# Varying a minibinder against ArsR1

ArsR1 is a bacterial transcriptional regulator involved in arsenic resistance. The site considered here is mostly helical, with a nonpolar patch bordered by charged side chains.

Target sequence: MKNASRLFKSLADETRLRILALLLAEEKLCVCDIMAALELPQSTVSRHLAQLKNAGWVDDRREGVWVYYSLVAADSPLRRELQAILERHLATEPVASADRQRLNGFGQGNRCA

Starting binder, 72 residues: GEKEKDDRAGEIFLSLYSFFKNKELDKAKELLAKELRRDPEYMMLMKLAVELLKRKFPETSGFEFDFEKVLQ

Predicted structure:
């Protein structure tokens, strides 16, 4: 299906996979949380978030002066299957584990909101 | 660049989908080997695709492919 191809195209990039791994572990994150976890500049993080939003993985929500990103609820069997596969494979990846450790350290006293 | 790589990933998935659906698994292996030699960065993506397709087409659950051997 066209939707399956579009979803799969969005997974062709390591940075986007790292962002998804963070959002699978966290209810919501702002851009600066993701920047700190990945050690990447805002322009790179924002570009990949836009691509994930266009592909239907994430949505953004304004809460005060901050914009938060979270995973969109899976609305199809394909999306649920792919998300489950990502959860299993990404949870043990060394890069994703390191990203989560940096996020936890950052969040102790300096989260965006 | 990045857009061309993303578009190619979509094409690879659609081809794999067709091969798994039609049980043309030798063609699936040939495609995987070809695309991995062309761009090794697709390895994780292709592993995800194969796992998804084996679940969607359970008769292909015995499909095996040595991703690491291709890059020797």
């Amino acid at each position: 299906m066209k939707n399956a191809s579009r979803l799969f195209k969005s997974l062709a990039d390591e940075t986007r996979l790292r962002i998804l791994a963070l959002l699978l572990a966290e209810e919501k994150l702002c851009v600066c949380d993701i920047m700190a976890a990945l050690e990447l500049p805002q322009s790179t993080v924002s570009r990949h978030l836009a691509q994930l939003k266009n592909a239907g993985w994430v949505d953004d929500r304004r809460e005060g002066v901050w914009v938060y990103y979270s995973l969109v609820a899976a609305d199809s069997p394909l999306r649920r299957e792919l998300q489950a596969i990502l959860e299993r494979h990404l949870a043990t990846e060394p890069v994703a584990s390191a990203d989560r450790q940096r996020l936890n350290g950052f969040g102790q006293g300096n989260r965006c909101a | 660049g990045e857009k061309e790589k993303d578009d190619r990933a979509g094409e690879i998935f659609l081809s794999l989908y067709s091969f798994f659906k039609n049980k043309e698994l030798d063609k699936a292996k040939e495609l995987l080997a070809k695309e991995l030699r062309r761009d090794p960065e697709y390895m994780m993506l292709m592993k995800l695709a194969v796992e998804l397709l084996k679940r969607k087409f359970p008769e292909t659950s015995g499909f095996e492919f040595d991703f690491e051997k291709v890059l020797q």

In the starting model, binder helix 1 lay along target Ala4, Ser5 and Phe8 and formed salt bridges with target Lys9, Arg16 and Arg47. Binder helix 3 covered the nonpolar patch, including target Phe8, Leu11, Ile85 and Leu86.

All structures were computed, as was every judgment of whether a mutation raised, lowered or preserved binding; nothing was measured. Each variant was made from, and compared with, the best design so far, called the reference.

## The nonpolar patch and its charged borders

Our model estimated that A49M did not appreciably change binding. Binder Ala49, in helix 3, rested against target Phe8, and the longer methionine had the same single partner. The backbone of binder Gly10 also gained a hydrogen bond to target Ser5, but the starting design remained the reference.

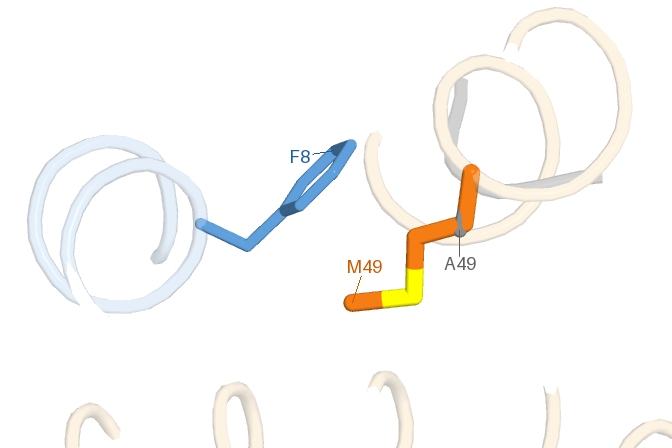
A49M beside target Phe8, with the old side chain gray, the new one orange and the target blue. These views use one predicted model apiece and draw its polar contacts as dashes; the text goes by what most predictions agree on, which may be fewer bonds.

When L45V and R55H were made together in helix 3, predicted binding stayed put. Valine kept leucine's contacts with target Phe8, Leu11 and Ala12. Histidine traded a salt bridge to target Glu81 for a hydrogen bond and removed a positive charge near target Arg88, while binder Glu51 lost its polar links to target Arg88 and His89. Gains and losses may have cancelled, and neither mutation was kept.

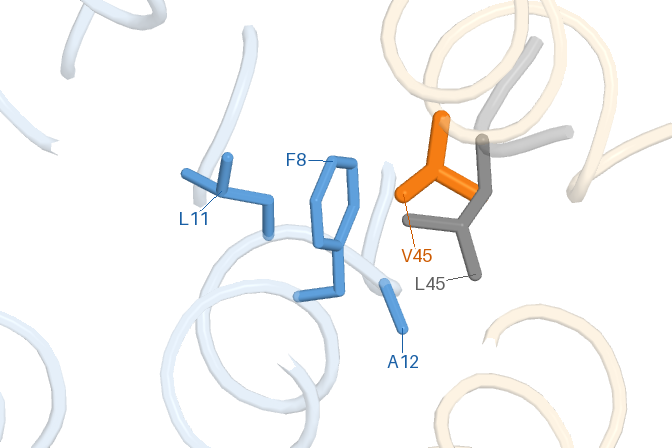
L45V with target Phe8, Leu11 and Ala12.

Introduced at the start of helix 1, E2N was a neutral change for predicted binding. Binder Glu2 had formed salt bridges with target Arg16 and Arg47, but also sat near the like charge of target Asp13. Asparagine made no lasting contact. Relief of that repulsion, with a new hydrogen bond from the binder's Gly1 backbone to the same aspartate, may have offset the lost bridges.

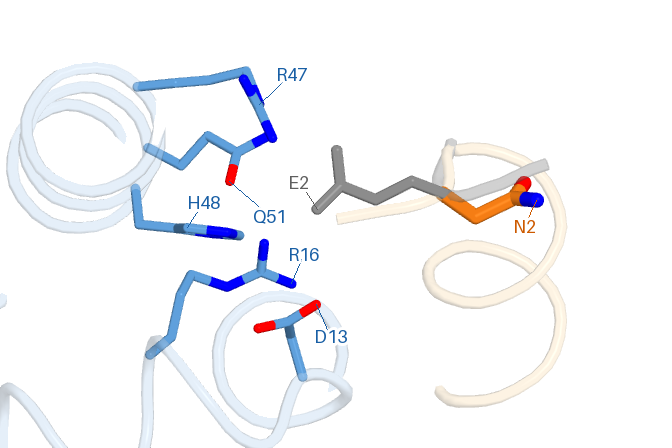
E2N with target Asp13, Arg16, Arg47, His48 and Gln51.

L45R together with L48M greatly weakened predicted binding. Binder Leu45 had covered target Phe8, Leu11 and Ala12, and binder Leu48 had covered target Ile85, Leu86 and His89. The variant could not be placed reliably on the target, so its contacts were unknown. Burying an arginine among nonpolar groups was a plausible cause, though the effects of the two mutations could not be separated.

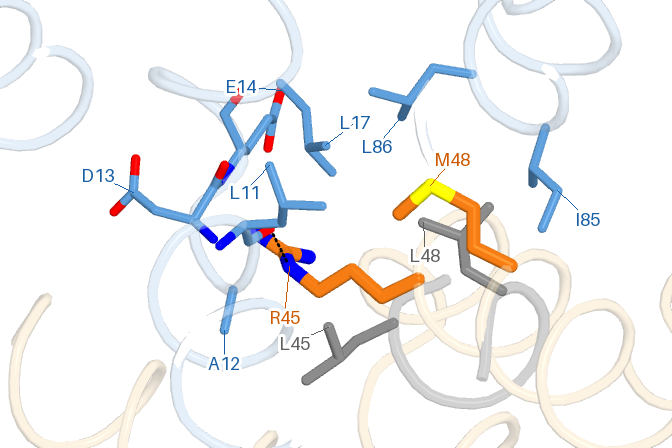
L45R and L48M among target Leu11, Ala12, Leu17, Ile85 and Leu86.

The sequence containing L48Q alone was predicted to bind far more loosely. Again, no trustworthy arrangement of the complex emerged. Glutamine is close to leucine in size, but its amide needs hydrogen-bond partners that the side chains of target Ile85 and Leu86 cannot supply. This suggested that binder position 48 needed to stay nonpolar.

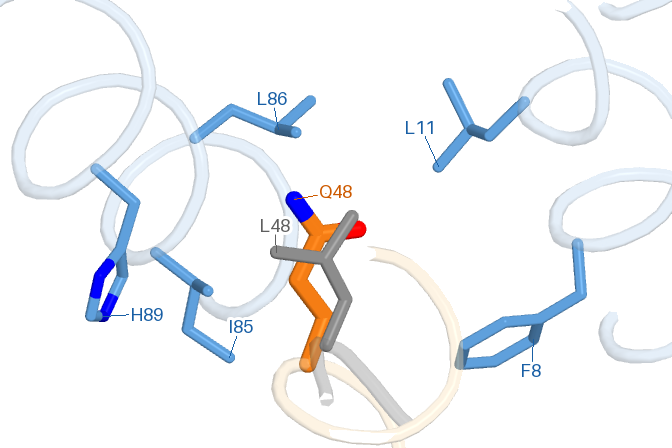
L48Q with target Phe8, Leu11, Ile85, Leu86 and His89.

## Around the target's N-terminal helices

By the model's estimate, D6E made no real difference to binding. Binder Asp6, in helix 1, formed a salt bridge with target Arg16, and glutamate preserved it. A flexible arginine can probably accommodate a partner that is one carbon longer.

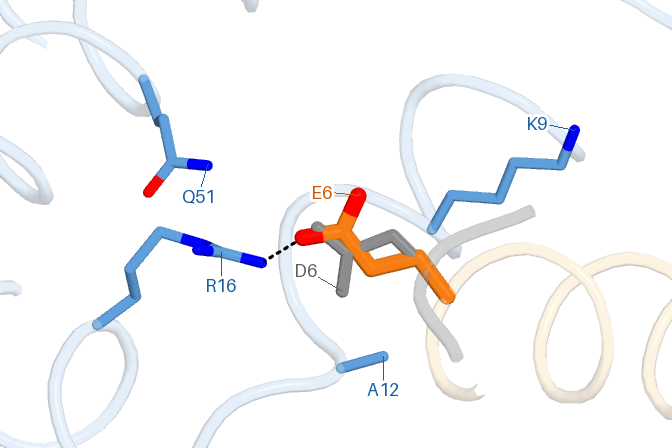
D6E with target Lys9, Ala12, Arg16 and Gln51.

With F13Y made in helix 1, computed binding held steady. Binder Phe13 lay against target Ala4, Ser5 and Phe8, and tyrosine retained the alanine and phenylalanine contacts. Nearby, target Ala12 exchanged its contact with binder Leu45 for one with binder Ala9. The aromatic ring seemed to serve equally well with or without a hydroxyl, and the reference was still the starting design.

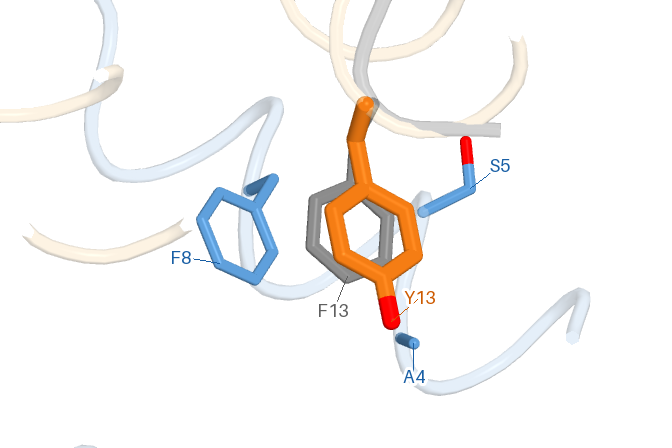
F13Y with target Ala4, Ser5 and Phe8.

Introduced together, K5R and L45V were an improvement for predicted binding, and this variant became the reference. Binder Lys5, in helix 1, had only grazed target Ala12, whereas arginine, with several hydrogen-bond donors, bonded to its backbone. Binder Val45 kept leucine's three nonpolar partners, and the binder's Gly10 backbone gained a hydrogen bond to target Ser5. The arginine bond was an attractive explanation, but neither mutation was tested alone, so the credit belonged to the pair.

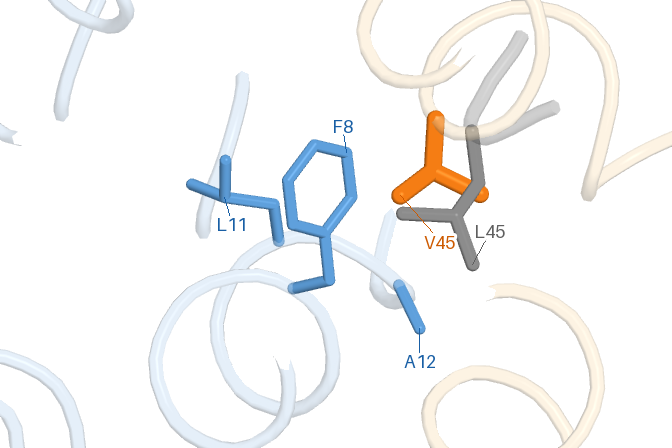
L45V against target Phe8, Leu11 and Ala12.

## The polar rims and neighboring packing

E51D greatly strengthened predicted binding and was carried into the reference. In helix 3, both glutamate and aspartate touched target Ile85, formed a salt bridge with target Arg88 and hydrogen-bonded to target His89. The contacts therefore did not explain the gain. One possibility was that the shorter side chain gave up less freedom to make the same interactions.

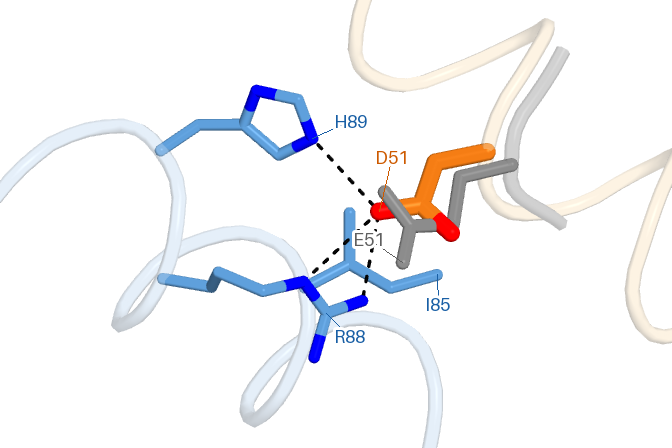
E51D with target Ile85, Arg88 and His89.

The variant carrying G10N bound more loosely in the model and was set aside. Binder Gly10, in helix 1, had hydrogen-bonded to target Ser5 through its backbone. Asparagine also bonded to that serine and leaned on target Lys9, and binder Glu2 gained a bond to target His48, but binder Leu14 lost contact with the serine. A side chain here may have crowded two closely set helices.

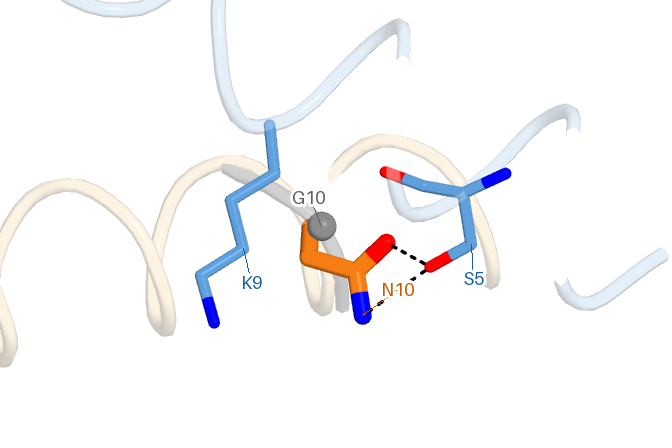
G10N with target Ser5 and Lys9.

Our model estimated that D7E left binding about where it was. Binder Asp7, in helix 1, paired with target Lys9, and glutamate kept this salt bridge while adding some packing against the lysine. Binder Leu14 meanwhile lost contact with target Met1. The extra length brought no evident net benefit.

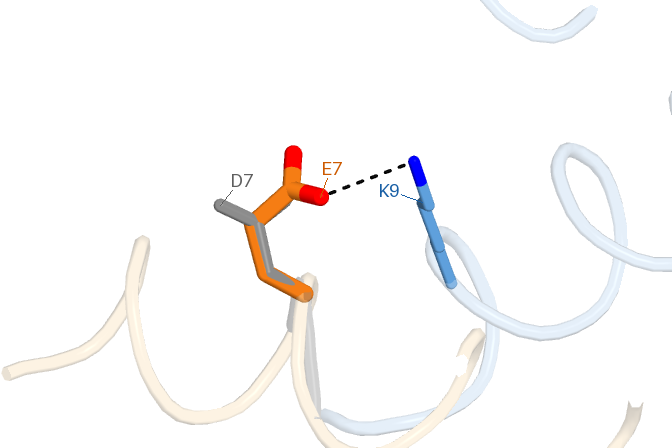
D7E beside target Lys9.

When R5M and L52M were made together, predicted binding fell sharply. Binder Arg5 had bonded to the backbone of target Ala12 and, in this comparison, formed a salt bridge with target Asp13; methionine could do neither. In helix 3, binder Leu52 had touched target Phe8, Leu78, Glu81 and Ile85, whereas methionine reached only target Leu82 and Ile85. Binder Glu2 also lost its bridge to target Arg16. Either mutation, or both, could have caused the drop.

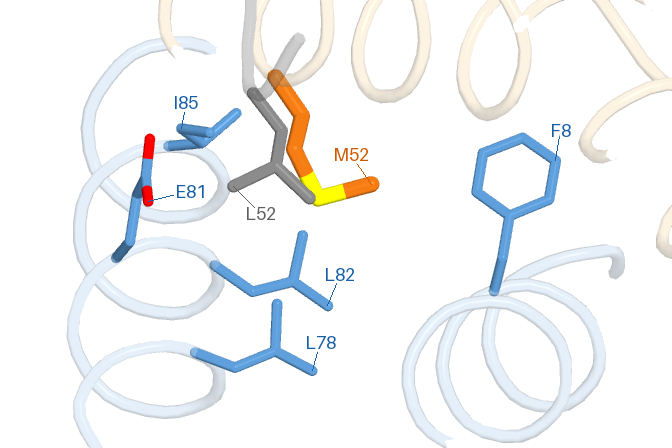
L52M with target Phe8, Leu78, Glu81, Leu82 and Ile85.

Introduced into the same reference, D7N was neutral for modelled binding. The uncharged asparagine gave up the salt bridge to target Lys9 and only brushed that residue. Taken with D7E, this suggested that the bridge contributed little, as is common for charge pairs exposed to water.

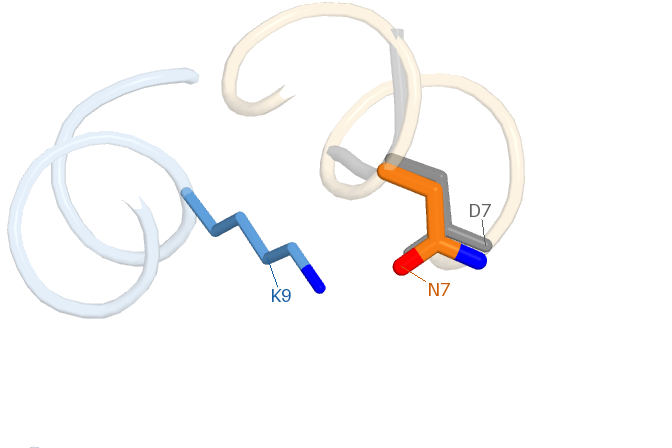
D7N beside target Lys9.

## Target Phe8 and the surrounding surface

A49M, made this time in the reference carrying K5R, L45V and E51D, greatly strengthened predicted binding and was kept. As before, both alanine and methionine contacted only target Phe8, so the contacts did not explain why a once neutral mutation now helped. Perhaps the smaller binder Val45, one helical turn away, left room for methionine, although the other background changes could also have mattered. A result obtained in one sequence need not hold in another.

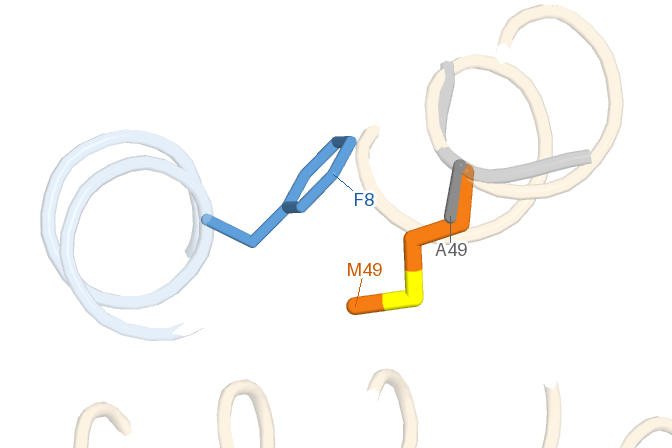
A49M against target Phe8.

The sequence containing M44A and D51E was predicted to bind more loosely. Binder Met44, in helix 3, had spanned target Leu17, His89, Leu90 and Glu93, while alanine scarcely reached the first of these. Binder Glu51 lay against target Ile85 and His89 without aspartate's salt bridge or hydrogen bond, and helix 1 lost polar links to target Ala12 and Arg16. The earlier E51D result implicated the reversal, but the share due to lost methionine packing remained uncertain.

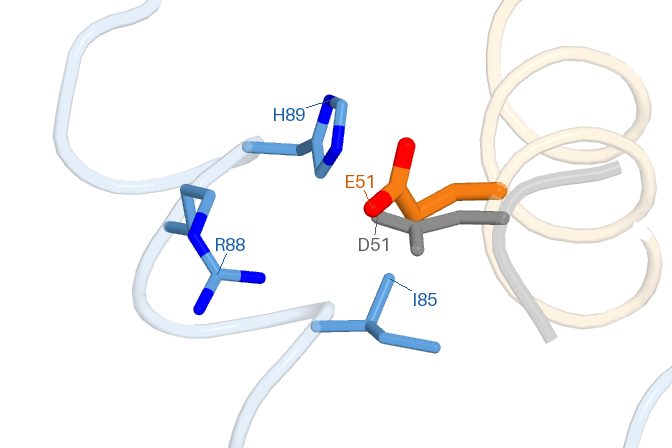
D51E with target Ile85, Arg88 and His89.

Our model estimated that F13R diminished binding severely. The binder's Phe13 ring had nestled among target Met1, Ala4, Ser5 and Phe8, and arginine retained only the alanine and phenylalanine contacts. Binder Gly10 and Leu14 also let go of target Ser5, as did binder Tyr17 of target Met1. Since tyrosine had been tolerated, this surface appeared to prefer an aromatic ring to a flexible, charged chain.

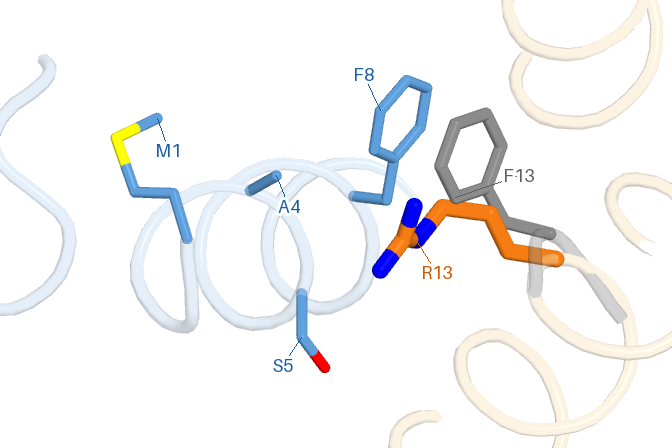
F13R with target Met1, Ala4, Ser5 and Phe8.

When E11A was made in helix 1, predicted binding stayed put, and so did the reference. Both glutamate and alanine made only glancing contact with target Ser5, so there was probably little to lose by shortening this side chain.

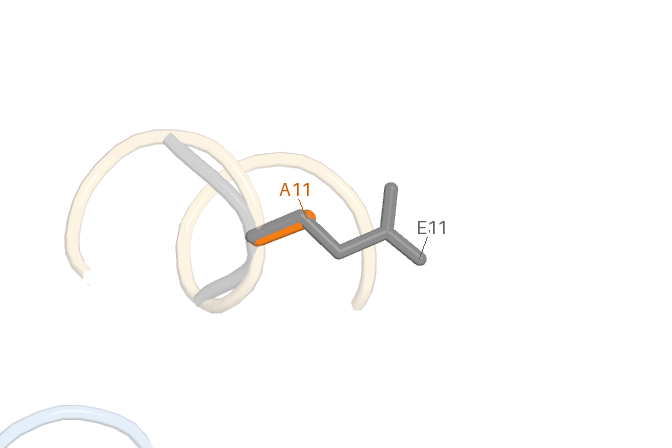
E11A, with no target residue close enough to be drawn.

## The interface as a whole

The best design carried K5R, L45V, A49M and E51D. It was predicted to bind far better than the start, and its interface was modelled with confidence.

Final sequence: GEKERDDRAGEIFLSLYSFFKNKELDKAKELLAKELRRDPEYMMVMKLMVDLLKRKFPETSGFEFDFEKVLQ

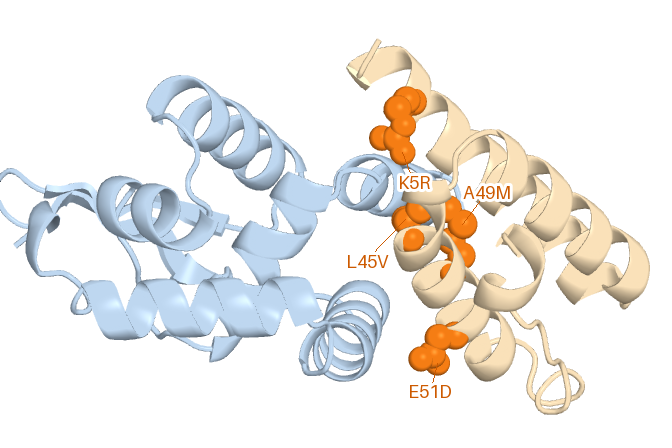
The final complex, with the target pale blue, the binder pale orange and side chains that differ from the start as orange spheres.

The predictions favored a nonpolar face on binder helix 3, spread over target Phe8, Leu11, Ile85 and Leu86. Binder Leu48 and, in the later background, Met49 had support from single mutations, while binder Met44, Val45 and Leu52 were examined only in pairs. At the edge of this face, aspartate was preferred to glutamate at binder position 51, opposite target Arg88 and His89.

On binder helix 1, the predictions favored an aromatic ring at position 13, glycine at 10 and, less certainly, an arginine at 5 reaching the backbone of target Ala12. Either acid served at binder position 6, and positions 2, 7 and 11 each tolerated losing their charge. The changes to avoid, by these predictions, were polar or charged side chains on the nonpolar patch and added bulk where the binder's backbone met target Ser5.